Researcher: The target is a DUF4326 domain-containing protein from Rothmandenesvirinae, possibly just one domain of it: MSIIVVNKYKLVNPDREDIYIGRGSPLGNPYPIGKDGTREEVIRKYAVWLDHKIKTHDAAVCNALNNILSRHRKGQVVKLVCFCKPQACHGDIIKSVVENFNLSR

The starting binder is a 117-residue nanobody: QLQLVESGGGLVQAGGSMRLSCAASGFIDDYAMGWHRQAPGKQRELVAKIASDFKYYDDSVKGRFTISRDNTKNTVYLQMNSLKVEDTAVYYCAAGDGGGFTSPDYWGQGTQVTVSS

Predicted structure:
Amino acid sequence: MSIIVVNKYKLVNPDREDIYIGRGSPLGNPYPIGKDGTREEVIRKYAVWLDHKIKTHDAAVCNALNNILSRHRKGQVVKLVCFCKPQACHGDIIKSVVENFNLSR
Amino acid sequence: QLQLVESGGGLVQAGGSMRLSCAASGFIDDYAMGWHRQAPGKQRELVAKIASDFKYYDDSVKGRFTISRDNTKNTVYLQMNSLKVEDTAVYYCAAGDGGGFTSPDYWGQGTQVTVSS
């Protein structure tokens, strides 16, 4: 378990290499809860959005994912910092995509 | 630099089959080889990729398209069955590093596939 999604306000031992995944970042969720649906609906929209960014080789998104993947392969603990945990969030999609890279991409 | 040349495109009726070939100017053994397509008004998108023993297919083509390669001929194939009008696109062969979420380094010129109803 080397990729973990953590709430910024509950982050213990912050590291300069921790990866912010909130709005304004390359991996930020463009779909706000409420305007674009429930939490579950927004996360589903994010999954479709992320898949599209990957298959079109969006530079910012793919570079961010590669940073996570590289560190994961080296056995490093990679903290993805959000404001949503312990509730489900788009960070769970990012973790799944990177962990399953060799099985699906 | 590795050069890639696609062939086999053309006009086909919906429900038909077509095989695309991609001839490489050098060894392809260590590359992730892929087929991408660009439909009118859309971005170019990955359709299928083969790296070592792993194959990837976009959900829109899974079960209908098969990617394969012959390393002794430095050639990659895309067998396309049960073709649909929405498969109409320019198809590009590509080669790159299969170890990440990366754009391919080498691209062919593309071959047109047109599926008529």

Numbering is sequential along each chain, without an antibody scheme. What does the site look like?

Modeller: The structures and binding effects here are model predictions, not experimental findings. The site is mostly helical. Phe101 in the binder's CDR3 loop nestles among target Ile54, Cys62, Leu65, Asn66, Leu69, Val97 and the target's own Phe101, with a backbone hydrogen bond to Asn66. Neighbouring CDR3 residues reach target His57 and Arg73.

From the binder's framework, Gln43 meets target His52 and Thr56, and Leu46 pairs backbone to backbone with target Lys55. That lysine also forms salt bridges with binder Glu45 and Asp58.

Researcher: With the starting design as the current lead, should Lys49Tyr plus Phe101Ile go into affinity maturation?

Modeller: No, the pair is predicted to undermine binding. Lys49 in CDR2 only grazes target Arg105, whereas binder Phe101 occupies a largely hydrophobic pocket. Isoleucine may fill it less well than a flat ring, but the candidate has no reliable pose, and the two effects can't be separated.

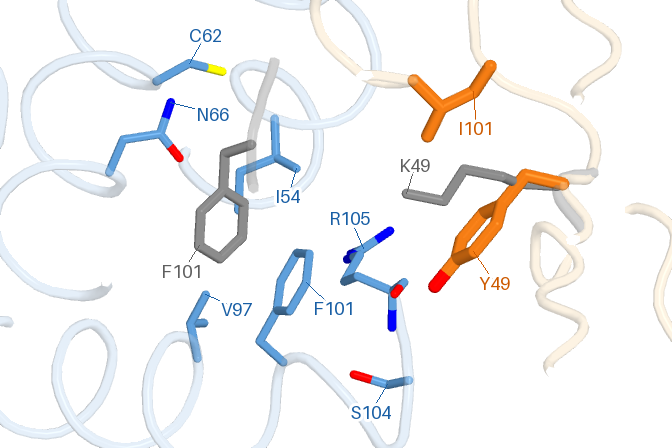
Phe101Ile and Lys49Tyr overlaid on the lead's pose, with old side chains gray, new ones orange, and target residues, including Ile54, Phe101 and Arg105, blue. These views use one predicted model apiece and draw its polar contacts as dashes; the discussion ignores those that don't recur across predictions.

Researcher: In what direction, if any, would Gly100Phe with Phe101Ser move binding?

Modeller: Downward, by prediction. Gly100 in CDR3 lightly brushes target Asn66, Leu69, Arg73 and Phe101. The new contacts are uncertain, but a ring one position earlier apparently doesn't compensate for having small, polar serine at the pocket position.

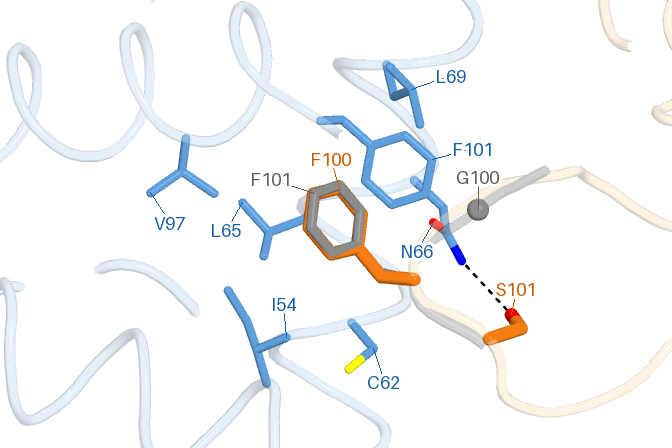
Gly100Phe and Phe101Ser with target residues including Ile54, Asn66 and Leu69.

Researcher: Does Tyr56Leu make the binder stickier?

Modeller: No, it is modelled as less sticky. This CDR2 tyrosine has no consistent target contact in the current lead, and the leucine candidate can't be placed reliably, so contacts don't explain the loss.

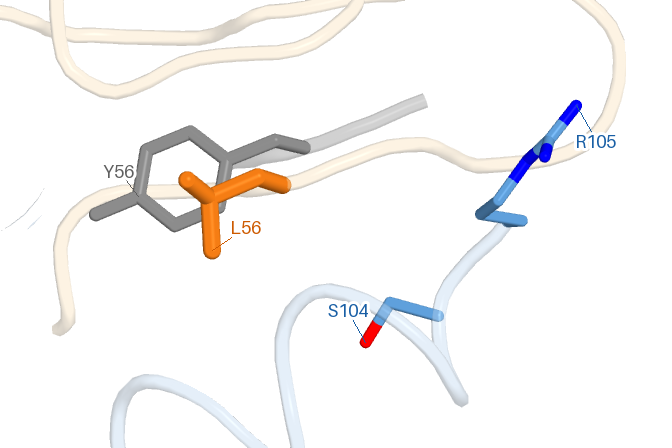
Tyr56Leu with target Ser104 and Arg105.

Researcher: Could Lys49Gln with Phe101Val weaken the interaction?

Modeller: Yes, weakening is predicted. Glutamine removes a charge at the edge of target Arg105, and valine offers the pocket much less surface than phenylalanine. I suspect the pocket change, though this pair, with its uncertain pose, doesn't isolate it.

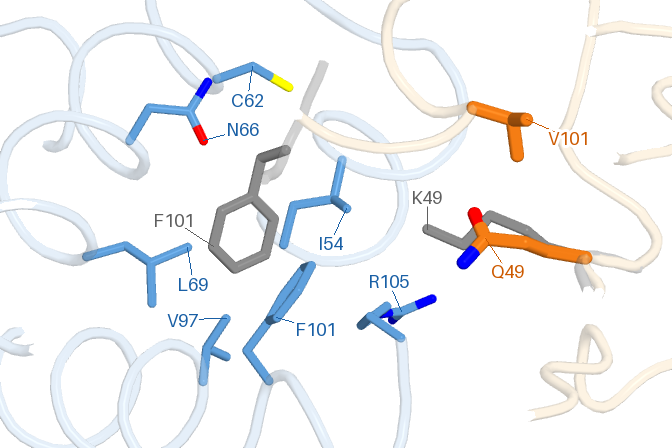
Phe101Val and Lys49Gln overlaid on the lead's pose, with target residues including Ile54, Val97 and Arg105.

Researcher: In short, what is the expected effect of Gly99Glu with Ser103Lys?

Modeller: They are expected to diminish binding. In CDR3, the Gly99 backbone hydrogen-bonds to target Arg73, and Ser103 rests against target His57. Glutamate might seem to suit an arginine, while a long, charged lysine might sit poorly by the histidine, but there is no dependable structure to check either idea.

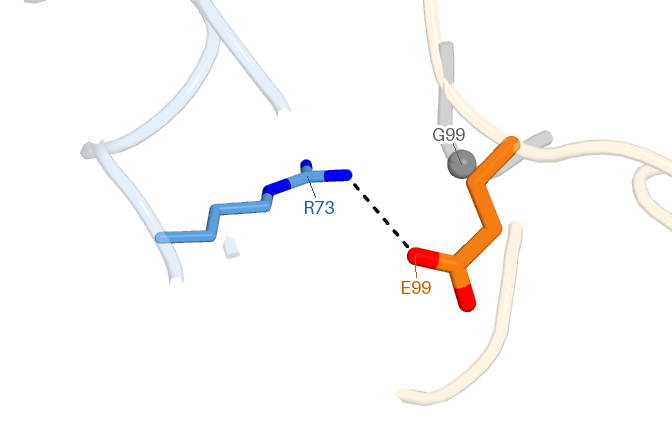
Gly99Glu with target Arg73.

Researcher: Should Tyr56Asp with Phe101Trp be taken forward?

Modeller: No, the prediction is poorer binding. Binder position 56, without a regular partner, trades its ring for a charge. Tryptophan keeps position 101 aromatic but may be too bulky for the pocket. Where either new side chain sits is unresolved.

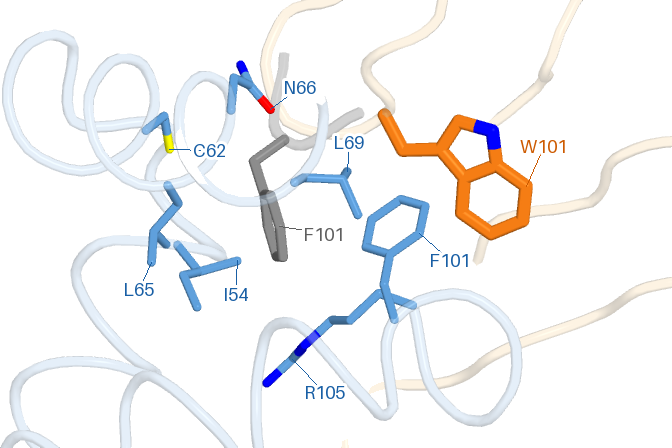
Phe101Trp overlaid on the lead's pose, with target residues including Ile54, Leu65 and Leu69.

Researcher: Which way would Gly98Asp with Gly100Leu shift binding?

Modeller: Down, according to the model. Both CDR3 glycines skim target Phe101, and Gly100 also lies near target Asn66 and Leu69. Larger residues could crowd the loop or restrict its backbone, although no trustworthy pose shows this.

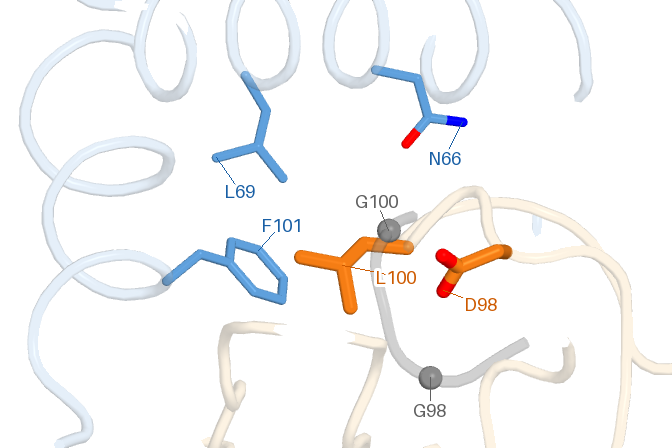
Gly100Leu and Gly98Asp with target Asn66, Leu69 and Phe101.

Researcher: Is the binder stickier with Phe101Tyr alone?

Modeller: No, it is predicted to be less sticky. The ring that lies among target Ile54, Leu65, Leu69 and Val97 gains only a hydroxyl, yet the pose becomes uncertain. I infer that the pocket lacks either room or a hydrogen-bond partner for that group.

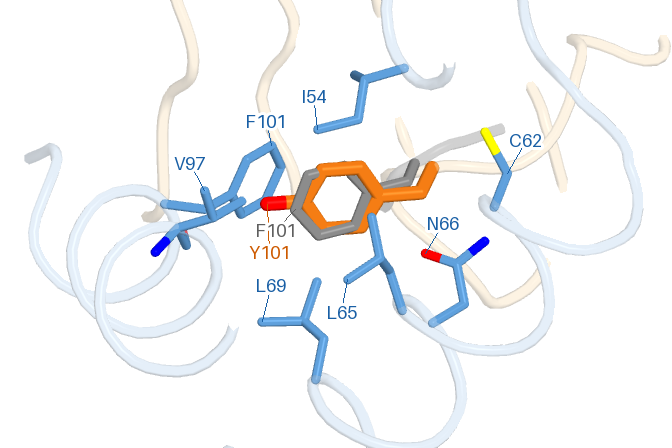
Phe101Tyr with target residues including Ile54, Leu65, Leu69 and Val97.

Researcher: Might Asp53Phe with Tyr56Lys loosen the interaction?

Modeller: Yes, the model expects it to. Neither CDR2 residue holds a steady contact in the current lead, and the candidate has no settled placement, so the cause is unclear.

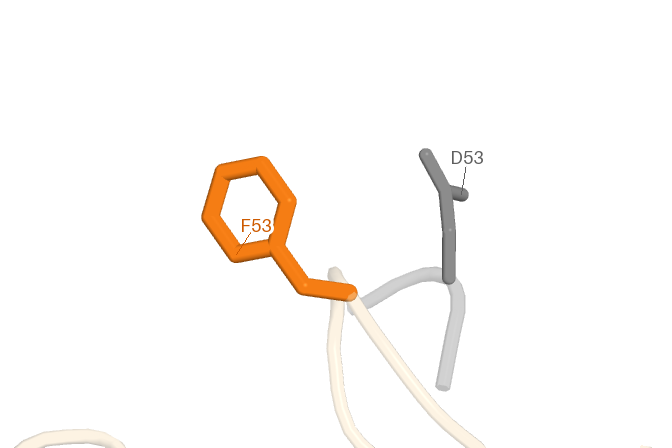
Asp53Phe overlaid on the lead's pose, with no target residue near enough to draw.

Researcher: Briefly, what should Phe101Val do by itself?

Modeller: It is expected to reduce binding, so valine is unfavorable even without Lys49Gln. Its contacts are unresolved, but a short, branched side chain probably can't span the pocket from target Ile54 to Val97 as the ring does.

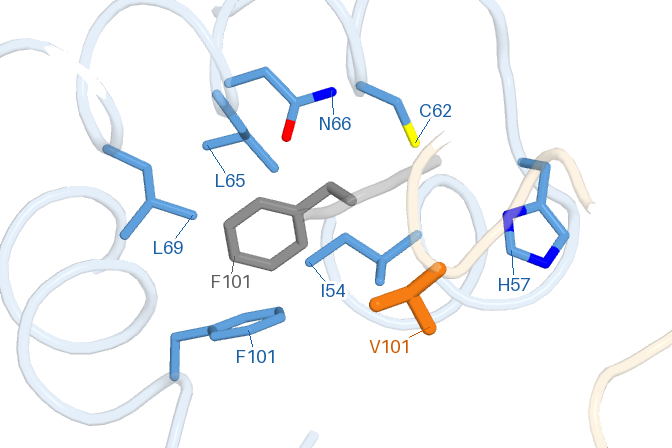
Phe101Val overlaid on the lead's pose, with target residues including Ile54, Cys62 and Leu69.

Researcher: Does Tyr56Lys with Gly100Trp belong in the maturation round?

Modeller: No, computed binding falls. Tryptophan may not fit where glycine just brushes target Asn66 and Leu69. However, no clear pose emerges, and the candidate also loses binder Tyr56, whose replacement by leucine is unfavorable on its own.

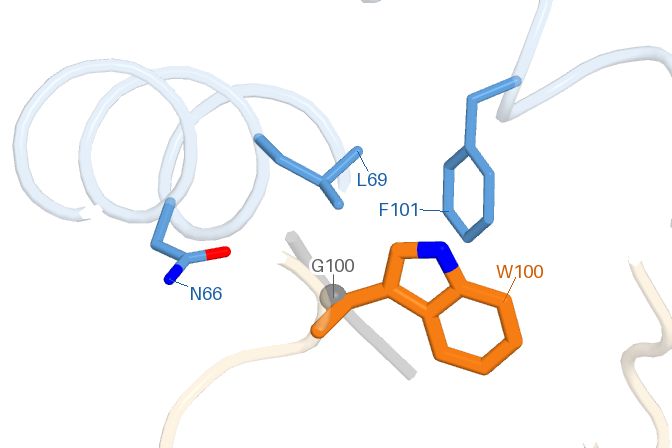
Gly100Trp with target Asn66, Leu69 and Phe101.

Researcher: Where would Tyr56Lys with Gly98Leu take binding?

Modeller: Lower, in the prediction. Binder Gly98 has only a glancing contact with target Phe101, and Tyr56 has no stable one. With the new arrangement uncertain, contacts offer little explanation. The starting design remains the current lead.

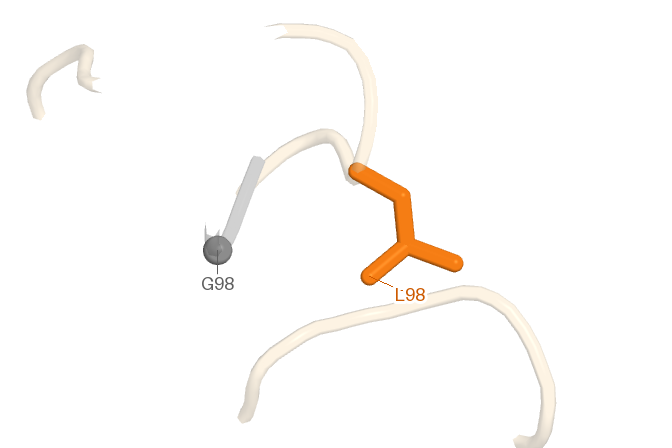
Gly98Leu overlaid on the lead's pose, with no target residue close enough to show.

Researcher: Does Gly99Gln make the binder stickier?

Modeller: Yes, it is predicted to be far stickier, and this candidate becomes the current lead. Glutamine keeps glycine's backbone hydrogen bond to target Arg73, while binder Thr102 loses its backbone bond to target His57. Those contacts don't explain the gain. A neutral residue less flexible than glycine may steady CDR3, but that is an inference.

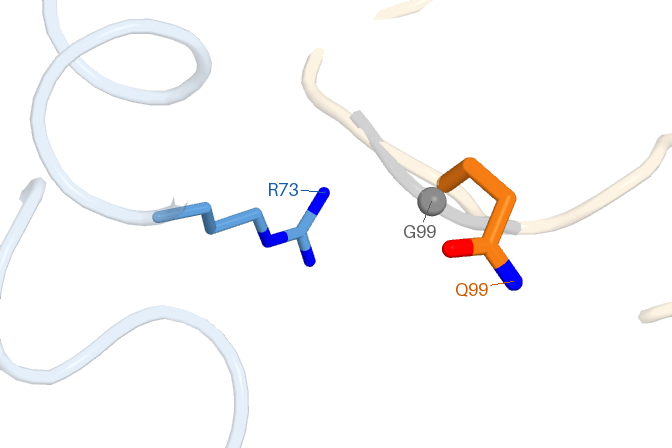
Gly99Gln with target Arg73.

Researcher: Could adding Phe101Leu to that lead weaken the interaction?

Modeller: Yes, a large loss is predicted. Leucine is hydrophobic, but the candidate has no convincing pose to replace the ring's packing and the backbone bond to target Asn66. The pocket seems to need the shape of phenylalanine as well as its greasiness.

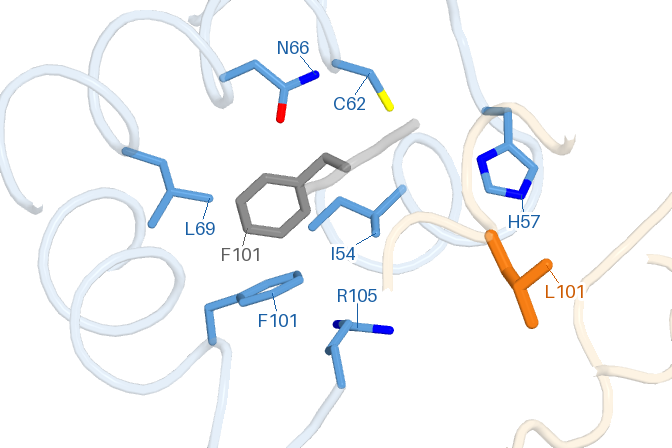
Phe101Leu overlaid on the lead's pose, with target residues including Ile54, Asn66 and Leu69.

Researcher: For my report, what is the expected effect of Phe54Leu with Gln99Gly?

Modeller: Binding is expected to diminish. Phe54 in CDR2 lies against target Asn102, Leu103, Ser104 and Arg105, whereas leucine only grazes Leu103. Glycine keeps the backbone bond to target Arg73. At target His57, binder Thr102 regains its bond and binder Pro104 loses its packing. Both reduced packing and the reversal of Gly99Gln could contribute.

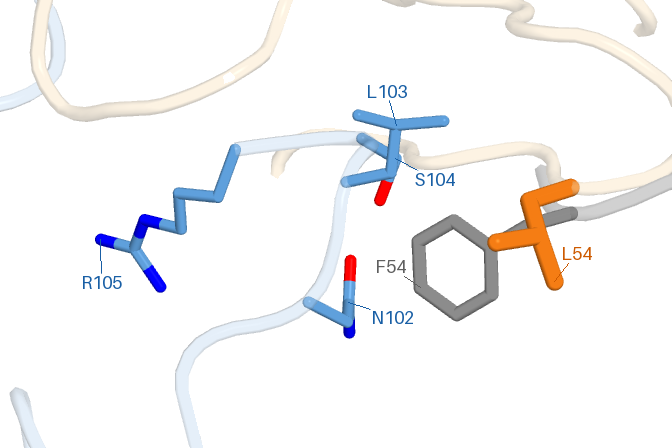
Phe54Leu with target Asn102, Leu103, Ser104 and Arg105.

Researcher: Should Phe54Tyr with Gly100Ser go into the maturation round?

Modeller: Yes, the pair is predicted to boost binding greatly, and both join Gln99 in the current lead. Tyr54 only skims target Phe101, Asn102 and Arg105, a lighter touch than phenylalanine's. Ser100, like glycine, brushes target Asn66, Leu69 and Phe101.

The added contacts lie elsewhere: binder Phe101 now also presses against target Arg105, and binder Thr102 hydrogen-bonds to target Asn66. CDR3 may be seated better, but neither mutation can take the credit alone.

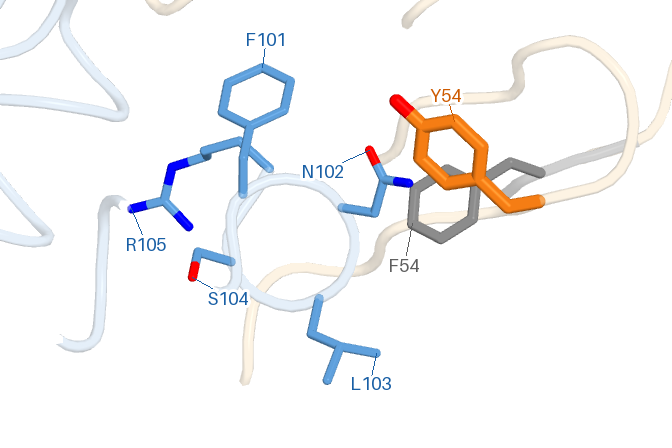
Phe54Tyr with target Phe101, Asn102, Leu103, Ser104 and Arg105.

Researcher: In what direction would Gly98Gln with Gln99Gly move binding?

Modeller: Sharply downward, by prediction. The glutamine leaves the position whose backbone bonds to target Arg73 for one that hardly reaches target Phe101, and the pose becomes unreliable. Its benefit may be specific to position 99, or position 98 may need glycine, or both.

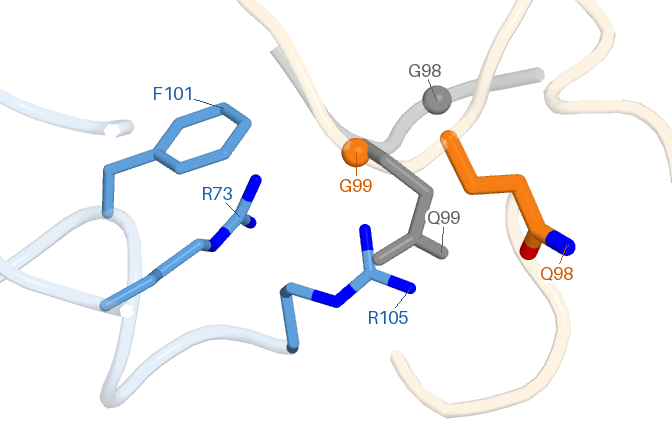
Gln99Gly and Gly98Gln with target Arg73, Phe101 and Arg105.

Researcher: Would Tyr56Lys with Phe101Leu give a stickier binder?

Modeller: No, it is modelled as far less sticky. In the current lead, Tyr56 lies against target Ser104 and Arg105 and hydrogen-bonds to the arginine, which could repel a lysine. The new contacts are unknown, and since Phe101Leu alone is very unfavorable in the previous lead, the lysine's share is unclear.

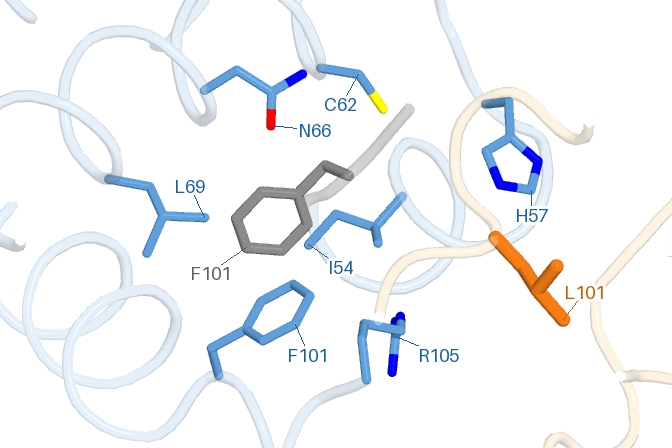
Phe101Leu overlaid on the lead's pose, with target residues including Ile54, Leu69 and Arg105.

Researcher: Could Asp58Trp weaken the interaction?

Modeller: Yes, it is predicted to weaken it greatly. Asp58 in CDR2 sits near the like-charged target Asp51 but forms a salt bridge with target Lys55. Tryptophan lies against both and gives up the bridge. Binder Tyr54 gains packing on target Leu103, while binder Tyr56 loses its hold on target Ser104 and Arg105. The lost interactions seem to outweigh the new packing and any relief from repulsion.

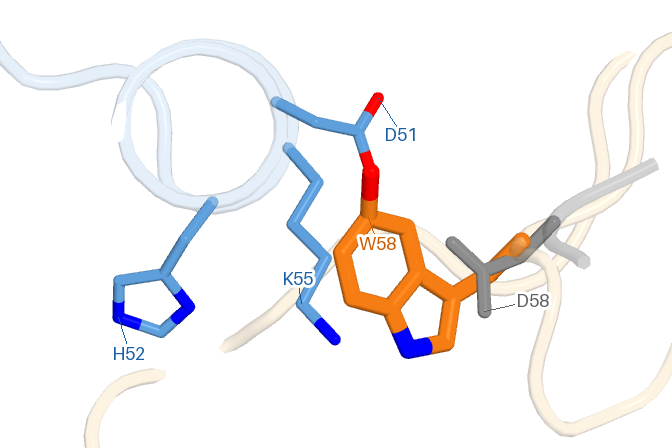
Asp58Trp with target Asp51, His52 and Lys55.

Researcher: Which candidate ranks best overall?

Modeller: The one carrying Phe54Tyr, Gly99Gln and Gly100Ser, which has a confidently modelled interface and is predicted to bind far better than the start: QLQLVESGGGLVQAGGSMRLSCAASGFIDDYAMGWHRQAPGKQRELVAKIASDYKYYDDSVKGRFTISRDNTKNTVYLQMNSLKVEDTAVYYCAAGDGQSFTSPDYWGQGTQVTVSS

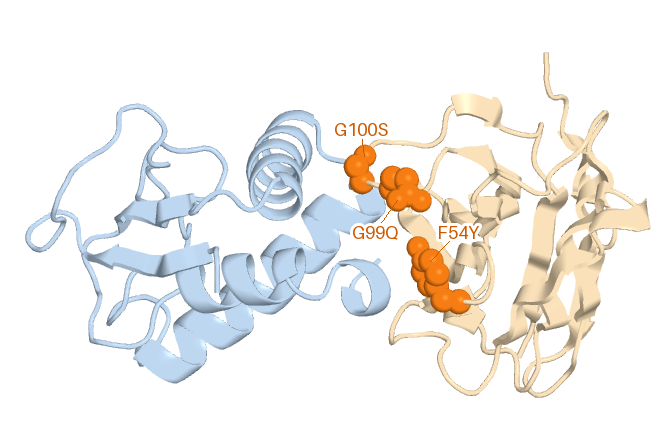
The whole final complex, with the target pale blue, the binder pale orange and side chains that differ from the start as orange spheres.

Researcher: What does this target want from a binder?

Modeller: The predictions favor phenylalanine at binder position 101, filling the hydrophobic pocket between the target's helices. Valine, leucine and tyrosine each fare worse alone, as do isoleucine, serine and tryptophan in pairs. Around that anchor they favor Gln99, with its backbone bonded to target Arg73. The best candidate also has Thr102 bonded to target Asn66, and Ser103 and Pro104 against target His57.

Small Ser100 is favored together with aromatic Tyr54. Bulky residues at binder position 100 and replacements for Gly98 look risky, though that evidence comes only from paired mutations.

In CDR2, the predictions favor keeping Tyr56 against target Ser104 and Arg105, and acidic Asp58 beside target Lys55. Framework Gln43, Glu45 and Leu46 hold target Lys55 and Thr56, but no candidate tests them. Above all, the predictions argue against reshaping the binder's Phe101 or trading its Asp58 salt bridge for hydrophobic bulk.